# Side-chain changes in a minibinder against 30S ribosomal protein S23

The site on 30S ribosomal protein S23 posed a problem of mixed chemistry. Its mostly helical surface set aromatic and aliphatic groups among lysines, arginines and a glutamate, so a binder had to cover nonpolar patches while leaving nearby charges with water or a partner.

Target sequence: MKTSFSGLEVWKEAFEFTIEVYRITGKFPKEEKYALTSQLKRSASSVPANIAEGRGRGGNKEFCRFLYIARGSLEESKSHLLLAKGLGYIDESDIIGLEERTERLGAMLNNLIVRLQKSV

Starting minibinder, 89 residues: MNKEFSYAHSIFVKVQDSAQAILNKVKDPDKRDKIIDLGEQIDDNFYEIFLILQKFINEDEVPEKDLKEIDSILDKMYELEDKIKEVAQ

A model of the two together, with the target as the first chain:
Amino acid sequence: MKTSFSGLEVWKEAFEFTIEVYRITGKFPKEEKYALTSQLKRSASSVPANIAEGRGRGGNKEFCRFLYIARGSLEESKSHLLLAKGLGYIDESDIIGLEERTERLGAMLNNLIVRLQKSV
Amino acid sequence: MNKEFSYAHSIFVKVQDSAQAILNKVKDPDKRDKIIDLGEQIDDNFYEIFLILQKFINEDEVPEKDLKEIDSILDKMYELEDKIKEVAQ
Repeated sequence: MKTSFSGLEVWKEAFEFTIEVYRITGKFPKEEKYALTSQLKRSASSVPANIAEGRGRGGNKEFCRFLYIARGSLEESKSHLLLAKGLGYIDESDIIGLEERTERLGAMLNNLIVRLQKSV
Repeated sequence: MNKEFSYAHSIFVKVQDSAQAILNKVKDPDKRDKIIDLGEQIDDNFYEIFLILQKFINEDEVPEKDLKEIDSILDKMYELEDKIKEVAQ
């Protein structure tokens, strides 16, 4: 029962994730503004954008297609966050909450995709 | 809420893609610095829209006052794009 998430619930989680990404990029050096900072902001904001786009199109097949894109953007965001940590822009205490959000959001996306694929 | 976010995001992406394309063609360091600063202001405007929408994340509707504020911020994003184009000339 609690393993079933609506598209709206997944969108809200993705929206909150994106806000936290925007906050953490404030620690990135100015030189990254049109490199790592912009790449991370784009990949993070694409997660809720693709969930919203898929919800708006109707039909489970189209929704799944956009959820796959959102999942890809989430994975890209995780990669950028790890790189930022590896470059020393942020430390473990900065990133640990975001890592928890990415894992929860990934699980929510996967559960929603599986549910939509079983619909018929 | 989803519609408002999706619309604002589409404009943000379009404007930032335009700014990135312009920056890629500009070699003058002083012009590049100005364009980067204007691009950061575009990011800040989009973040303001996030904060407005966050207030209503558990609501069915965004109040008309806040929708008008979002529209004003979107207009500012277009103005910033125009300034970037002026700097690049």

All structures and binding effects described here were model predictions, and experiments might show something different. Each variant was compared with the parent sequence, meaning the best design up to that point.

## I57E

Predicted binding was essentially unchanged by I57E, which was not kept. In the loop after binder helix 2, I57 had rested against target W11, K12 and F15. Glutamate gave up these contacts and sat near the like charge of target E16. Both effects looked unfavorable, so the contacts did not explain the tolerance.

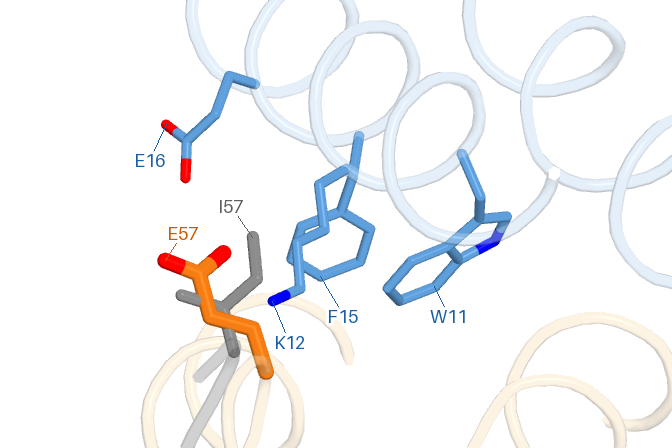
I57E, with the old side chain in gray, the new one in orange, and target W11, K12, F15 and E16 in blue. Dashes in these pictures mark polar contacts in a single prediction; the discussion ignores those that don't recur across predictions.

## H9T/I36L

The H9T/I36L variant scored below the parent sequence and was dropped. On binder helix 1, H9 had hydrogen-bonded to target S45 and touched A49, while I36 on helix 2 had met target K33 and Y34. The variant could not be placed reliably on the target, leaving its contacts unknown, and neither change could be blamed alone.

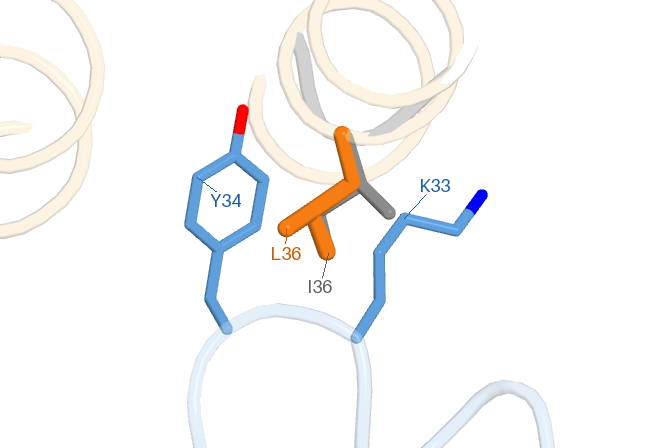
I36L near target K33 and Y34, with the variant overlaid on the pose of the parent sequence.

## L23F

Predicted affinity increased greatly with L23F, which entered the parent sequence. Both side chains reached from binder helix 1 to Y34, a tyrosine in a target loop. Binder I35 now also met Y34, while binder Q16 lost its hydrogen bond to it. The broad phenylalanine ring probably complemented the tyrosine better than a branched leucine did.

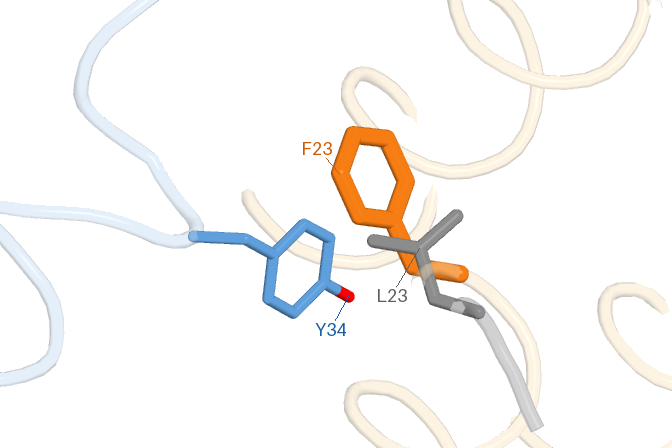
L23F beside target Y34.

## V13S

V13S was predicted to be tolerated, without a gain, and valine stayed. This helix 1 residue had only grazed target R42, and serine made no persistent contact, so there was apparently little to lose.

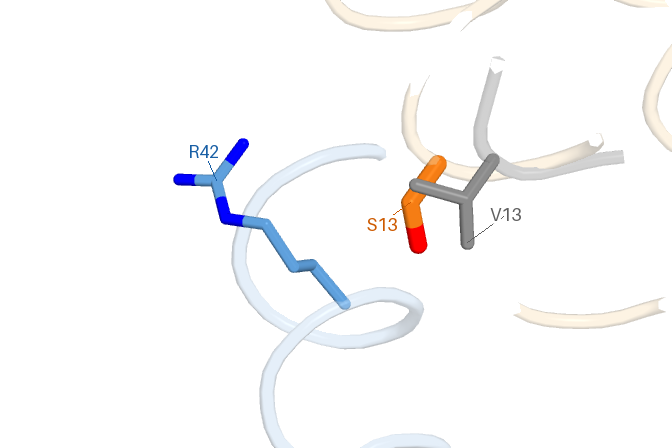
V13S and target R42.

## Q20M/Q54V

Together, Q20M/Q54V were predicted to impair binding and were set aside. Methionine on helix 1 still lay against target Y34. On helix 2, valine retained target F15 but lost the glutamine's contact with I19 and hydrogen bond to E16. Its shorter reach was a plausible cause, although neither change was tested alone.

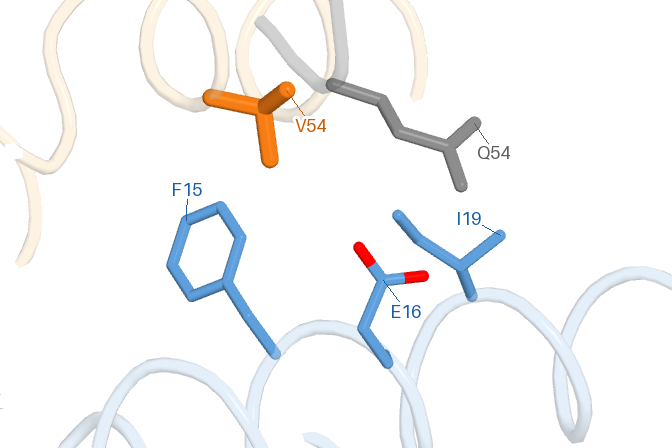
Q54V with target F15, E16 and I19.

## N2E

N2E improved predicted binding and was carried forward. At the start of helix 1, asparagine had touched target W11 and A52. Glutamate kept both, reached target L8 and formed a salt bridge with R55, suggesting that its length and charge suited this spot. Elsewhere, binder V13 settled against target R42, and hydrogen bonds linked binder Q16 to target Y34 and the binder I57 backbone to target K12.

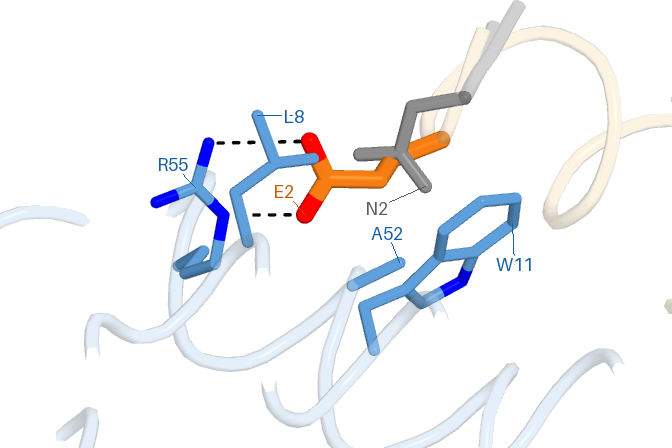
N2E among target L8, W11, A52 and R55.

## L53K

With L53K, predicted affinity decreased sharply, so leucine was retained. Either residue on helix 2 contacted target F15, but lysine brought a charge toward a nonpolar patch, where shedding water was probably costly. Binder Q54 also lost touch with F15, and the backbone hydrogen bond from binder I57 to target K12 disappeared.

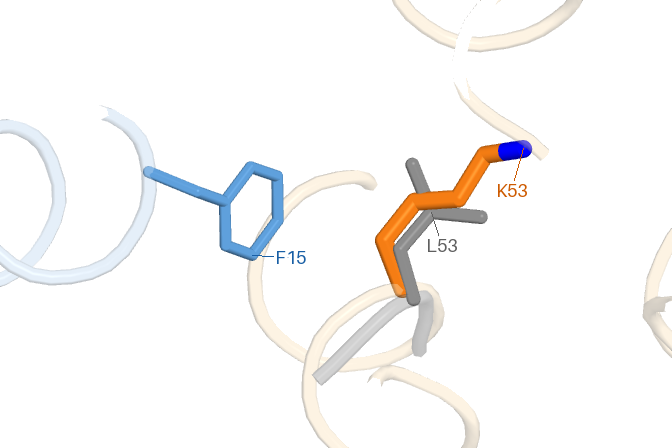
L53K next to target F15.

## M1P

M1P scored about level with the parent sequence and was not adopted. The binder's first residue had leaned on target W11, which proline only brushed. That contact seemed dispensable, perhaps because binder E2 and F5 also covered the tryptophan.

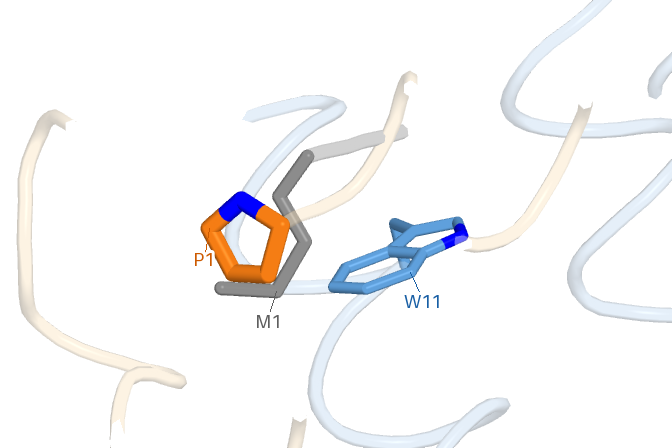
M1P alongside target W11.

## V13T

V13T left predicted binding about the same and was not kept. Valine on helix 1 now lay against target R42, whereas the similarly shaped but more polar threonine scarcely reached it. Like the serine variant, this suggested that position 13 contributed little.

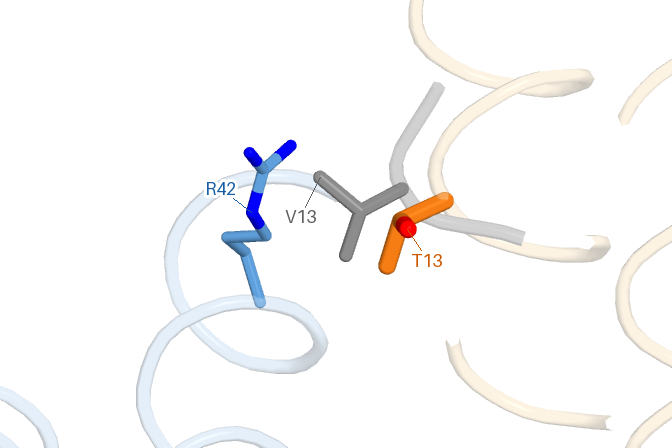
V13T with target R42.

## F23P

F23P was predicted to be severely damaging and was rejected. Proline lost the phenylalanine's contact with target Y34. Binder A19 also parted from that tyrosine, and binder Q16 and Q20 lost their hydrogen bonds to it. Because proline lacks a backbone amide hydrogen, it may have distorted helix 1 as well as removing the aromatic surface.

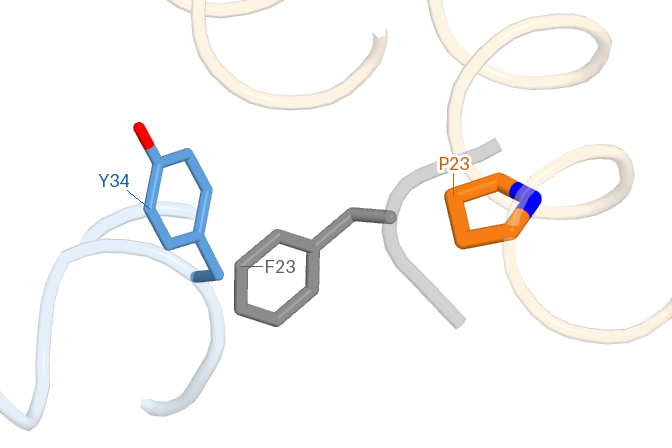
F23P and target Y34.

## Q54Y

Predicted affinity hardly moved with Q54Y, and glutamine remained. From helix 2, tyrosine preserved the contacts with target F15 and I19 and the hydrogen bond to E16. A nonpolar body with a polar tip apparently did the same job.

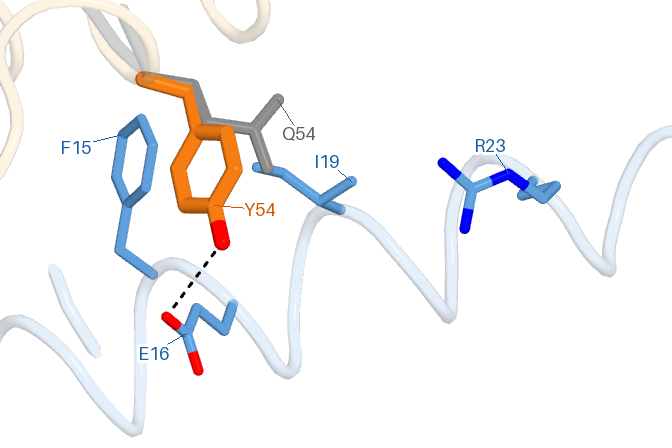
Q54Y with target F15, E16, I19 and R23.

## H9Y

The H9Y variant scored alongside the parent sequence, which stayed as it was. Tyrosine on helix 1 covered target S45 and A49 as histidine had, but hydrogen-bonded to S46 in place of S45. These small target residues seemed to leave room for either ring.

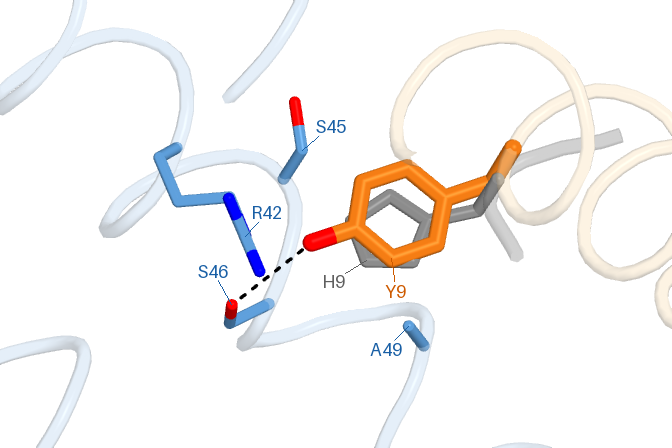
H9Y near target R42, S45, S46 and A49.

## Q54R

Q54R was predicted to be neutral and was not taken forward. Arginine still met target F15 and I19, and replaced the hydrogen bond to E16 with a salt bridge. The cost of partly dehydrating the charges may have offset their attraction.

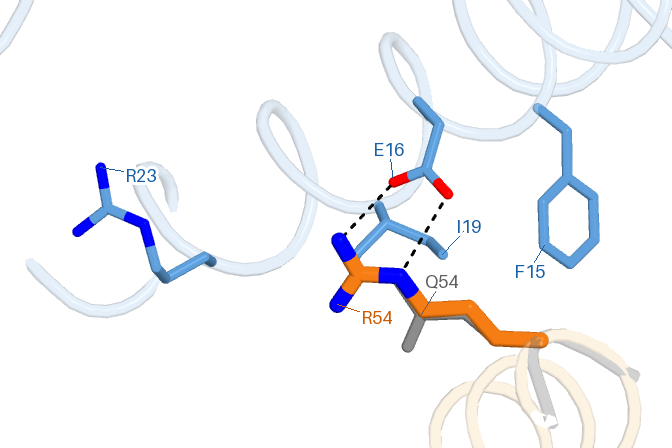
Q54R among target F15, E16, I19 and R23.

## I36D

Predicted binding was greatly reduced by I36D, so isoleucine stayed. On helix 2 it had lain against target K33, whereas aspartate contacted Y34. Binder Q16, A19 and Q20 each lost an interaction with that tyrosine, as they had with F23P. A carboxylate probably fitted poorly into the largely nonpolar surroundings of the ring.

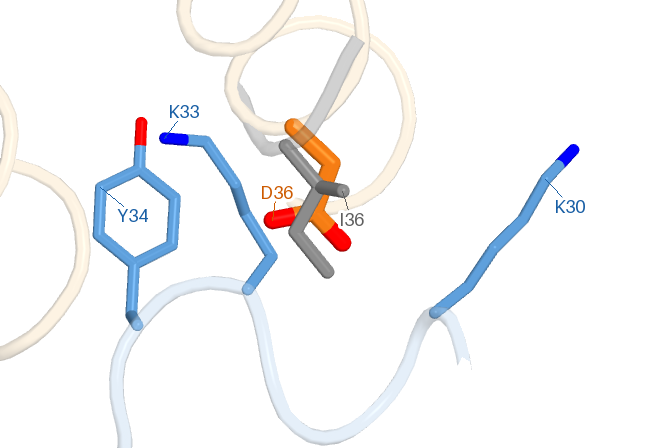
I36D beside target K30, K33 and Y34.

## Y78F

Y78F made no appreciable difference to predicted affinity and was left out. Neither ring at this helix 3 position made lasting contact with the target, consistent with the hydroxyl having no role at the interface.

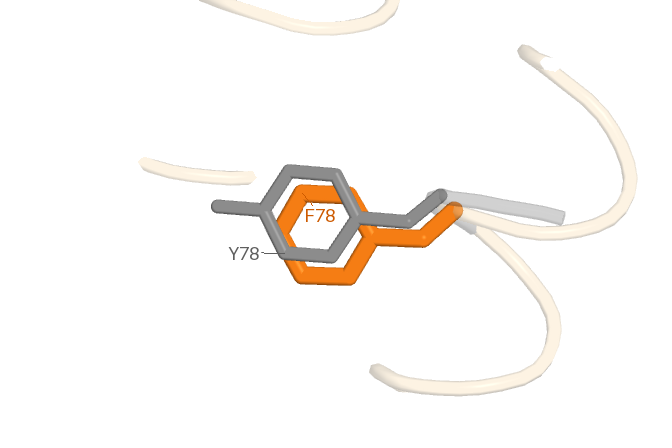
Y78F, with no target residue near enough to be drawn.

## N58W

N58W was predicted to impair binding and was discarded. In the loop after helix 2, asparagine had hydrogen-bonded to target K12, while tryptophan merely rested against it. An amide oxygen can accept a hydrogen bond from lysine, and added bulk apparently did not compensate for its loss.

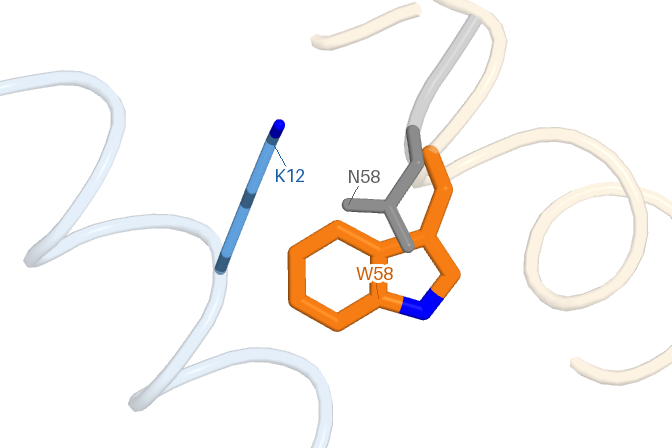
N58W next to target K12.

## E40L/F50L

The E40L/F50L variant scored above the parent sequence and replaced it. Both changes lay on helix 2. L40 gave up a salt bridge with target K30 but stayed against K30 and K33, whose long hydrocarbon stems can suit leucine. L50 kept target F15, I19 and Y22 while losing T18.

Nearby, binder I35 and I36 gained interactions with target Y34, and binder D43 met target K33, although binder Q16 lost its hydrogen bond to Y34. Helix 2 may have seated better, but the gain could not be assigned to either change alone.

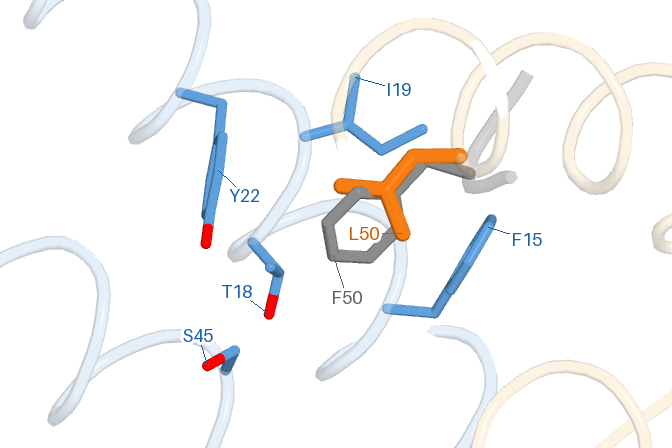
F50L with target F15, T18, I19, Y22 and S45.

## N2E/L23F/E40L/F50L

The best design overall combined N2E/L23F/E40L/F50L. It scored far above the starting sequence, and its interface was predicted with confidence.

Final sequence: MEKEFSYAHSIFVKVQDSAQAIFNKVKDPDKRDKIIDLGLQIDDNFYEILLILQKFINEDEVPEKDLKEIDSILDKMYELEDKIKEVAQ

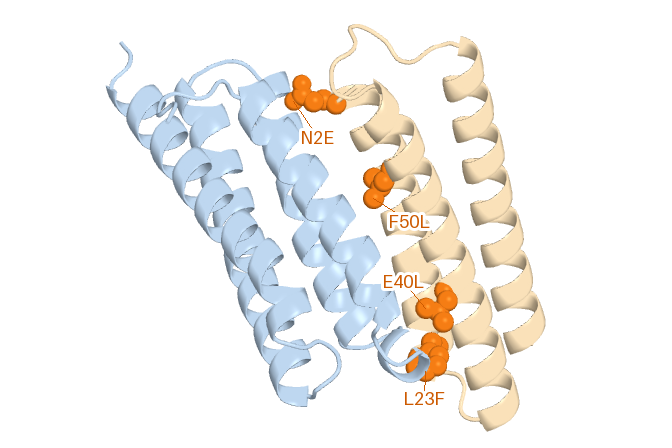
The whole final complex, with the target in pale blue, the binder in pale orange and side chains that differ from the start as orange spheres.

## What this target wants from a binder

The predictions favored nonpolar company for target Y34 and F15. Around Y34, that meant phenylalanine at binder position 23 and isoleucine at 36. Against F15, it meant leucine at binder position 53. Leucines at 40 and 50 were favored as a pair.

Among polar contacts, the predictions preferred glutamate at binder position 2, facing target R55, and a hydrogen-bonding asparagine at 58, facing target K12. Glutamine, tyrosine and arginine served about equally at 54, each reaching target E16 with a polar tip. Binder positions 1, 13, 57 and 78 tolerated the changes tried, and position 9 accepted tyrosine.

The clearest changes to avoid were proline at 23, aspartate at 36 and lysine at 53. Smaller predicted losses came with tryptophan at 58 and with the pairs Q20M/Q54V and H9T/I36L, the latter without a reliable structure to explain it.